Side-chain replacements in a minibinder for a deazaflavin-dependent oxidoreductase

The target is a nitroreductase-family, deazaflavin-dependent oxidoreductase from Pseudonocardia thermophila.

Target sequence: MRARPVLSAATRVVLWLYEHGLGGVLGRRFLLLHHTGRRSGRAYTTPLEIVGRTVSGAPIVVAGFGDADWLRNLTAGGPAAATVGRRRTPVAARRLGIPEAADALAAYERRHGPAAPLVRRLLSALLGWRYRGGAADRLRAAEQLPMVALEPG

Starting binder sequence: MDDKNFDFLYMSLDNGFAFLAVRNGDKVIFVAADEKGKITPLTLPVEQFKKVFDKLQELLDKEEDGKLTKEDFDELMKFAKEQAEKAQQ

Predicted complex (target, then binder):
């Protein structure tokens, strides 16, 4: 059996909470994406932060730089579902356009209230440039960070 | 930091560190992973976590690129553990 790739520290933190029965404290801030490997047919579960919601209520997540494996699996049309809280529903990925993604980033920052400056510092580290949270910065960030709605489907 | 609106803080670092802090009532659950995947969970009263949050800001302010080094991460975790011990007194 081949060794699996080492899970990222971020993934380990979130999975630790779920494994220890503390997933409830994550509430509606994280989802578990259930997806199918297109080559192996194997089921995978990837925890993702919900950074916002569409007007129809679909959760918005970030795929990071380049193609994430889960996004590739969803784009290939394999079965996928998302668990939010205790509810599991089938989903399909819709890539957000730049204006919609920029709006989601703005709402994400506002949700953090007085911690928004720290969130902007963390976004700067992720983006590799000084993100100050103005409209121009949000548009530039939206070009760099693939944001995806997980819609019923 | 005003705790009125603080519900959740999540950070993933380029150099393989991550942590998450979630407010649960008057406590904060703080979970960190180092670059080797070692998990350190701490539960702190909100008062002590505000000090950990301030320490994080201090460490970030010292770095030219805004990224925590391994030394910064270790210092943060040492400080967080001390705050957890202090809260038990």
């Amino acid at each position: 059996m081949r060794a699996r790739p080492v899970l990222s520290a971020a993934t380990r933190v979130v999975l630790w909470l779920y494994e220890h029965g503390l997933g409830g404290v994550l509430g509606r801030r994280f989802l578990l994406l259930h997806h199918t490997g297109r080559r192996s047919g194997r089921a995978y579960t990837t925890p993702l932060e919900i950074v916002g919601r569409t007007v129809s209520g679909a959760p918005i997540v970030v795929a990071g730089f380049g193609d994430a494996d889960w996004l590739r699996n969803l784009t290939a049309g394999g079965p996928a579902a998302a668990t939010v809280g205790r509810r599991r529903t089938p989903v399909a990925a819709r890539r957000l356009g730049i204006p919609e993604a920029a709006d989601a980033l703005a709402a994400y920052e506002r949700r953090h209230g007085p911690a928004a400056p720290l969130v902007r510092r963390l976004l700067s580290a992720l983006l590799g440039w000084r993100y100050r949270g103005g409209a121009a910065d949000r548009l530039r960030a939206a070009e760099q960070l693939p944001m995806v709605a997980l819609e019923p489907g | 930091m005003d705790d009125k609106n603080f519900d959740f803080l999540y950070m993933s670092l380029d150099n393989g560190f991550a942590f998450l802090a979630v407010r649960n009532g008057d406590k904060v659950i703080f979970v960190a992973a180092d670059e080797k995947g070692k998990i350190t969970p701490l539960t702190l009263p909100v008062e002590q976590f505000k000090k950990v949050f301030d320490k994080l800001q201090e460490l970030l302010d010292k770095e030219e690129d805004g990224k925590l080094t391994k030394e910064d991460f270790d210092e943060l975790m040492k400080f967080a553990k001390e705050q957890a011990e202090k809260a038990q007194q």

All structures and outcomes here are model predictions, untested by experiment.

The first candidate combines L9F, V22F and L56I, and is disfavored by the calculation. In the starting binder, L9 on strand 1 and L56 on helix 1 lie against the target's L118, while V22 on strand 2 meets the target's V25. The candidate cannot be placed reliably. The rings may be too bulky, but the changes cannot be judged separately, and the start remains the working design.

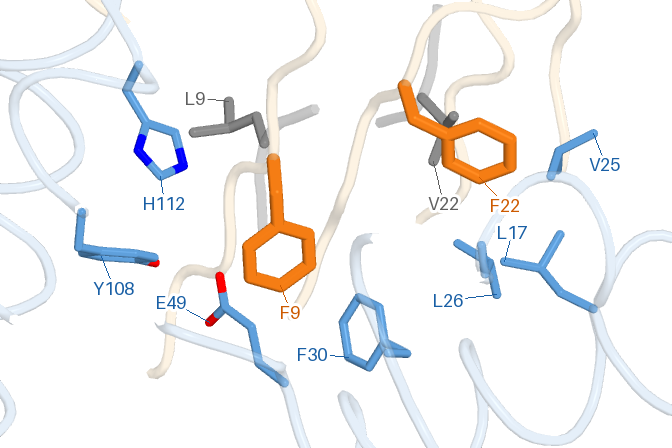
V22F and L9F near target V25, L26 and F30, with old side chains gray, new ones orange and target residues blue. Only one of the repeated predictions is pictured each time, with dashes for its possible hydrogen bonds; the text counts only contacts that most of the models share.

I39D, P41Q and L60F together are disfavored, with no dependable pose. On binder strand 4, I39 rests against target R12, V13 and W16, and P41 also meets W16; binder L60 has a backbone hydrogen bond to target R121. Polar groups plausibly suit the tryptophan patch poorly, although L60F may contribute.

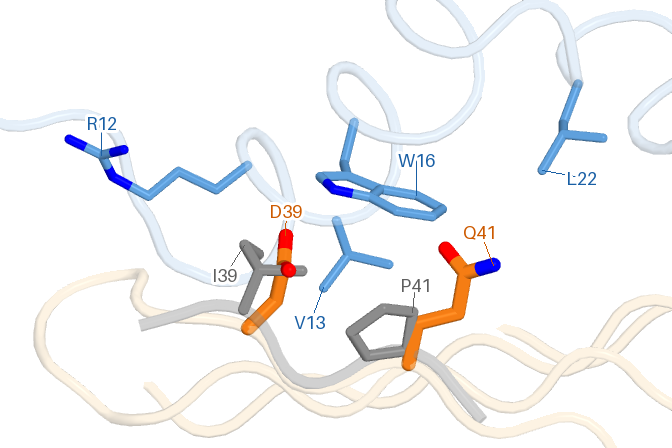
I39D and P41Q, laid onto the earlier pose, with target R12, V13 and W16.

The calculation disfavors I39K alone, leaving its placement uncertain. Lysine would bring a positive charge beside target R12 and remove a branched hydrocarbon from V13 and W16.

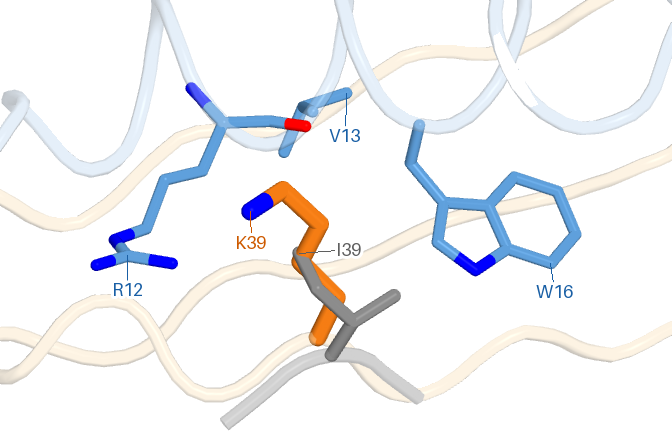
I39K, laid onto the earlier pose, beside target R12, V13 and W16.

V31A, P41M and F53L are disfavored as a group and yield no trustworthy complex. Binder V31, on strand 3, contacts target V13, W16 and L17, so alanine could leave a gap. The candidate also alters the binder's contacts with target W16 and L118, so the cause is unresolved.

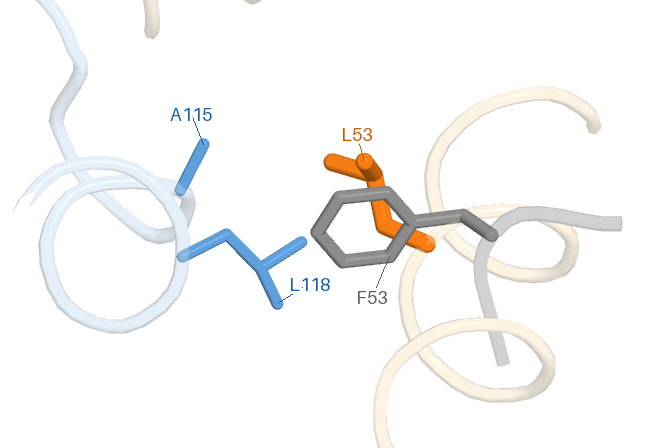
F53L near target A115 and L118.

I39L is also disfavored, again without a reliable pose. Leucine has isoleucine's size and hydrophobicity but branches one carbon farther out. The site at target R12, V13 and W16 therefore seems to select for shape as well as nonpolar character.

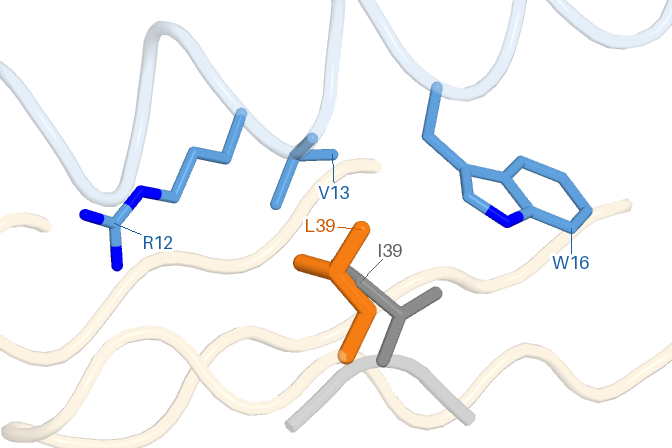
I39L beside target R12, V13 and W16.

With A18M, the calculation disfavors the candidate and cannot settle its position. Binder A18, on strand 2, sits against target A9 and A10. Facing methyl groups allow close approach, and a longer side chain probably holds the surfaces apart.

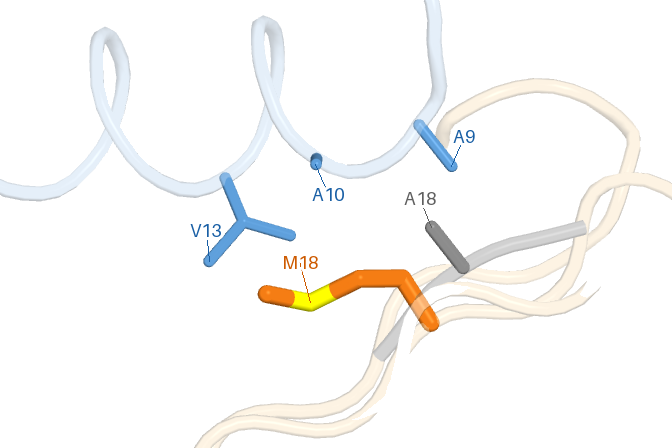
A18M with target A9, A10 and V13.

M11G, L13P and G16L together are favored by the calculation. Glycine at binder position 11 gives up methionine's contact with target L122. In the following loop, position 13 makes no consistent contact before or after, and position 16 still only grazes target A9. The larger changes are elsewhere on strand 1: binder F8 leaves target R29 and F30 for L118 and L122, binder L9 leaves target L118, and binder D7 settles against target R29. Glycine and proline alter backbone preferences and may let the strand reseat, though no single replacement can be credited. All three enter the working design.

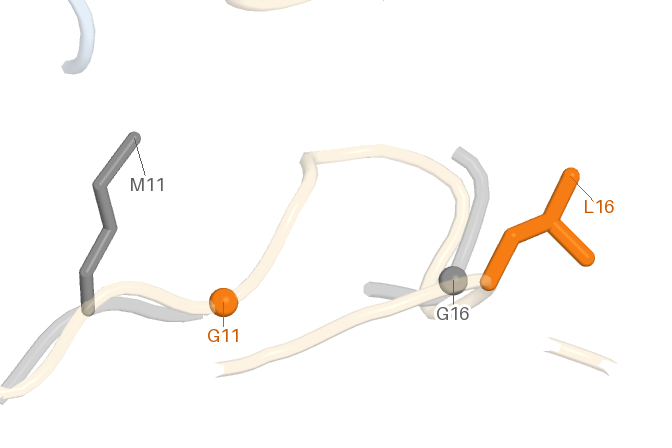
M11G and G16L, with the old binder laid onto the new pose and no target residue near enough to draw.

The combination L9A, V31L and P41L is strongly disfavored and has no credible pose. Binder L9 now lies against target A10 and F30, where alanine would cover less surface. The two leucines could meanwhile crowd the target's W16.

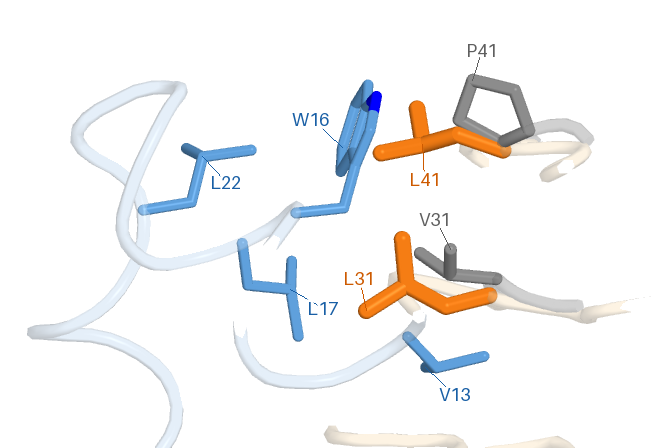
V31L and P41L, laid onto the earlier pose, with target V13, W16 and L17.

K67N leaves the calculation essentially indifferent and is not kept. Lysine and asparagine in this binder loop both only brush target A125, suggesting a peripheral position. A backbone hydrogen bond appears between binder N15 and target A9, without evident benefit.

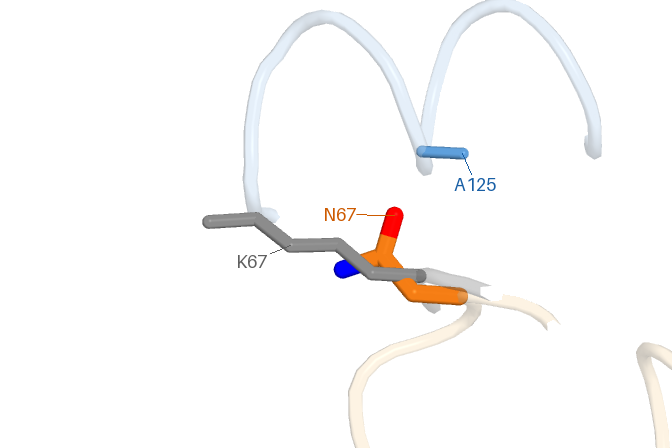
K67N beside target A125.

F6Y is likewise neither favored nor disfavored, so F6 stays. This binder strand 1 residue trades a glancing contact with target A115 for one with P114, and the added hydroxyl finds no hydrogen-bond partner on the target.

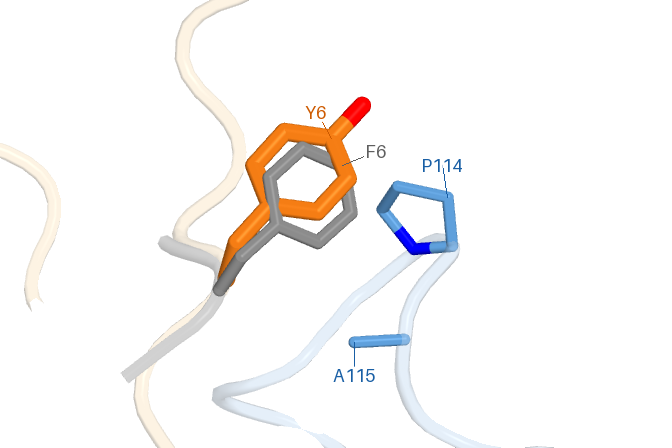
F6Y near target P114 and A115.

The calculation strongly disfavors L16R, L20Y and L60I together, and finds no convincing placement. Binder L16 only skims target A9, and binder L60 now meets target L122. Binder L20, on strand 2, is nestled among target V13, L17, L26 and F30. A larger ring bearing a hydroxyl in that nonpolar hollow is a likely difficulty, though it is not tested alone.

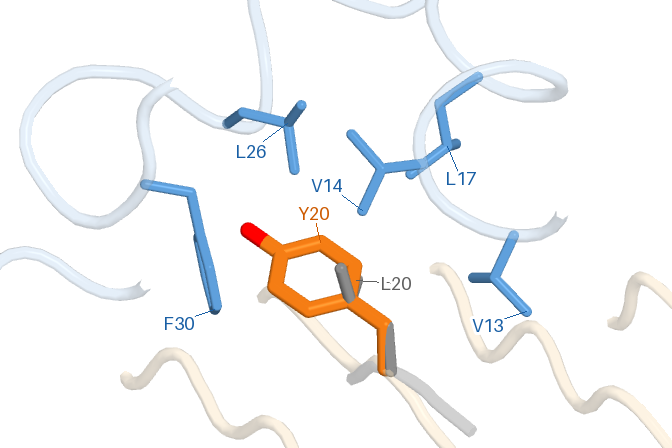
L20Y, laid onto the earlier pose, among target V13, L17, L26 and F30.

L9W, A33V and L56M are jointly disfavored. Binder W9 keeps leucine's contacts with target A10 and F30 and adds a hydrogen bond to E49. On strand 3, binder V33 reaches target V13 as well as A9, and binder N15 bonds to the backbone of target A9. However, binder L20 loses target V13, and M56 has only a faint contact with target L118. New contacts apparently need not compensate for loosening established ones.

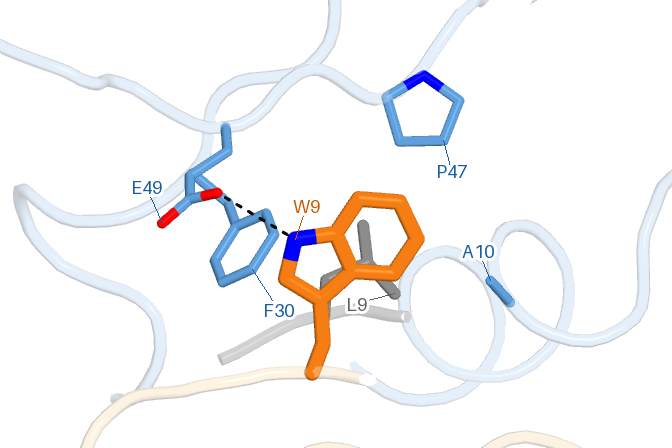
L9W with target A10, F30 and E49.

A candidate carrying M1L, I39T and K67E is strongly disfavored, and its pose is uncertain. Binder M1 and K67 only graze target R28 and A125, respectively, whereas I39 lies against target R12 and W16. Suspicion falls on the smaller, more polar threonine, given the earlier results at position 39.

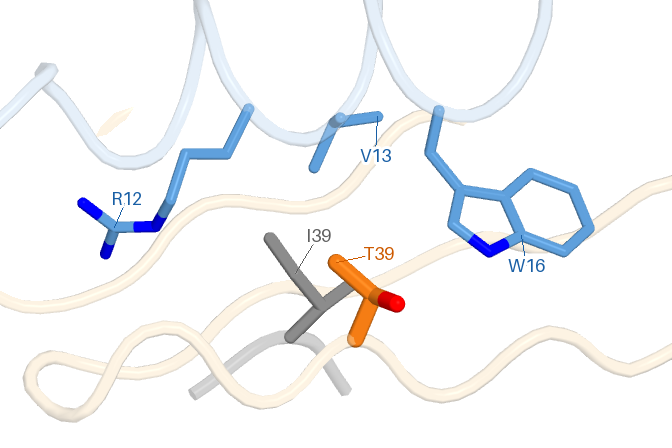
I39T beside target R12, V13 and W16.

A21L is disfavored by the calculation. Neither side chain at this strand 2 position consistently reaches the target. Binder N15 gains a hydrogen bond to the backbone of target A9, but binder N24 loses target V25 and binder V31 loses target L17. The extra bulk may act indirectly by shifting the binder's sheet.

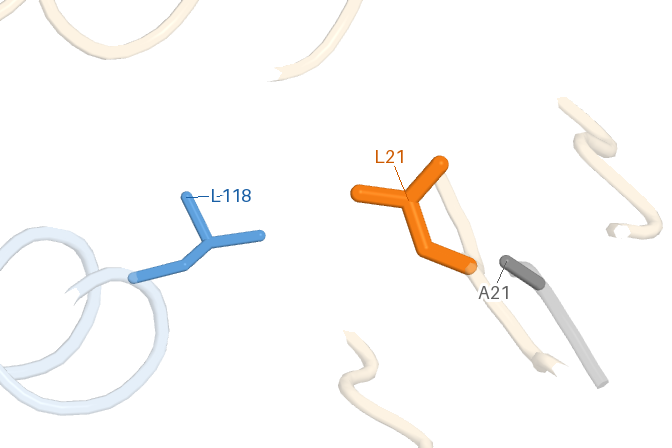
A21L with target L118.

Combining F17P, V31I and D61K is strongly disfavored and leaves no dependable complex. Proline would constrain a binder loop that skims target A9, and isoleucine would add bulk against target V13, W16 and L17. On helix 1, D61K turns a salt-bridge partner of target R121 into a like charge. Any of these could be responsible.

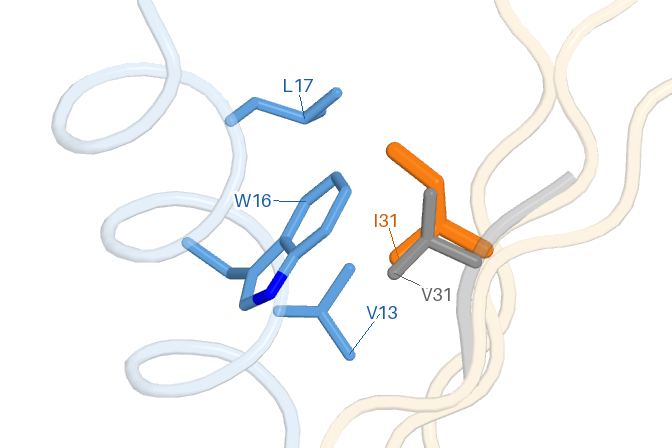
V31I, laid onto the earlier pose, with target V13, W16 and L17.

The calculation strongly disfavors A18L and cannot place it with confidence. Like methionine earlier, leucine is nonpolar but much larger than alanine, supporting the inference that target A9 and A10 leave little room.

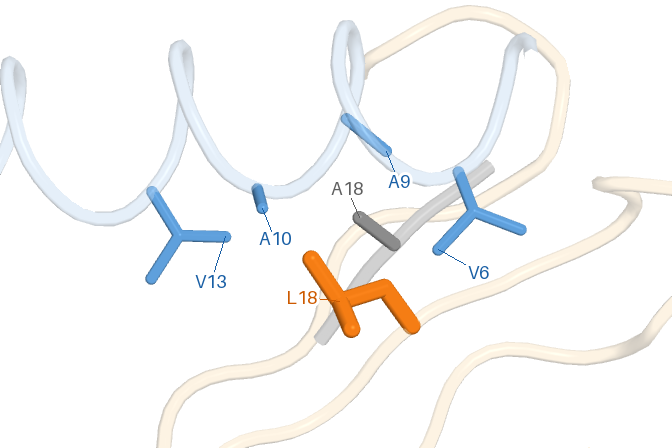
A18L near target A9, A10 and V13.

F8L, F17L and G66D together are strongly favored. Where glycine merely brushed target A125, the binder's loop residue D66 lies against target R121 and forms salt bridges with R121 and R130. Binder L8 touches target L118, V119 and L122 lightly, in place of phenylalanine's firmer contacts with L118 and L122, and binder position 17 still only grazes target A9.

Elsewhere, binder Y10 and P13 gain target A125, while binder L9, Q57 and L60 lose target A10, L118 and L122, respectively. Binder D7 also approaches the like-charged target E49. Pairing aspartate with arginines is an appealing explanation for the net gain, but G66D is not isolated. All three replacements are carried forward.

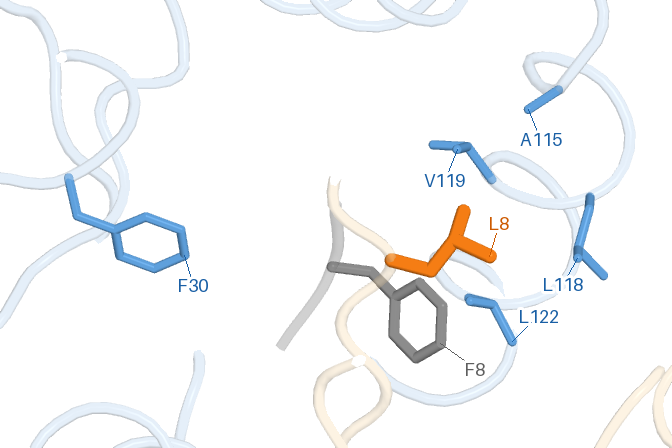
F8L among target F30, L118, V119 and L122.

F53V is favored by the calculation and joins the working design. The smaller side chain on binder helix 1 keeps only a light contact with target L118, while binder L8 now sits firmly against that residue. Removing the ring may give L8 room to settle.

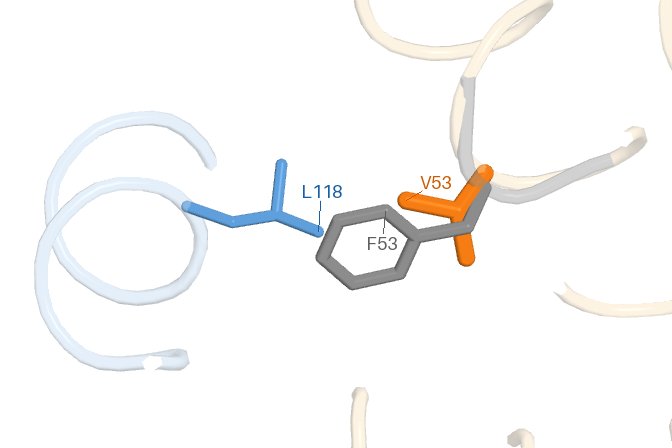
F53V beside target L118.

The best design overall carries F8L, M11G, L13P, G16L, F17L, F53V and G66D. It is strongly favored over the start, and its interface is predicted with confidence.

Final binder sequence: MDDKNFDLLYGSPDNLLAFLAVRNGDKVIFVAADEKGKITPLTLPVEQFKKVVDKLQELLDKEEDDKLTKEDFDELMKFAKEQAEKAQQ

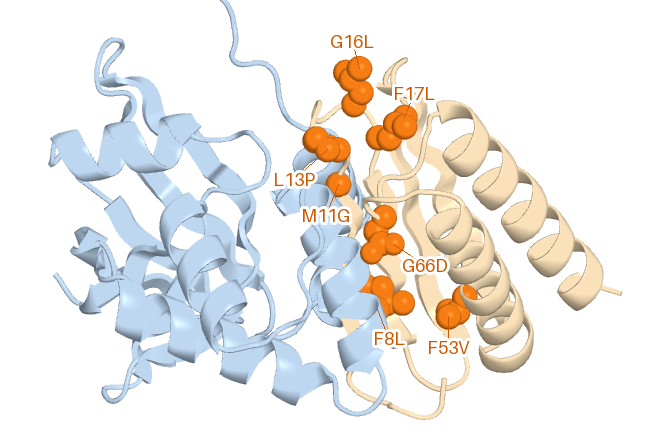
The final complex, with the target pale blue, the binder pale orange and side chains that differ from the start as orange spheres.

For this target, the predictions favor a closely fitted nonpolar sheet against the helical surface from A9 to L17 and the nearby V25 and F30. On the binder, that means a small alanine at 18 and isoleucine at 39, the preferences best supported by single replacements, with alanine also preferred at 21 away from direct contact. Binder L20, V22, I29, V31, A33 and P41 complete this surface, although their individual requirements are less certain.

At target L118, the predictions favor moderate aliphatic side chains, with binder L8 and L56 making contact and valine at 53 beside them, while binder Y10 covers target L122 and A125. Acidic binder residues meet the target's arginines: D7 pairs with R29, and D61 and D66 with R121. Binder positions 6 and 67 appear tolerant of the replacements tried. The predictions argue against added bulk at 18 or 21 and against charge or altered branching at 39, and more tentatively against polar groups in the nonpolar patches or a positive charge facing target R121.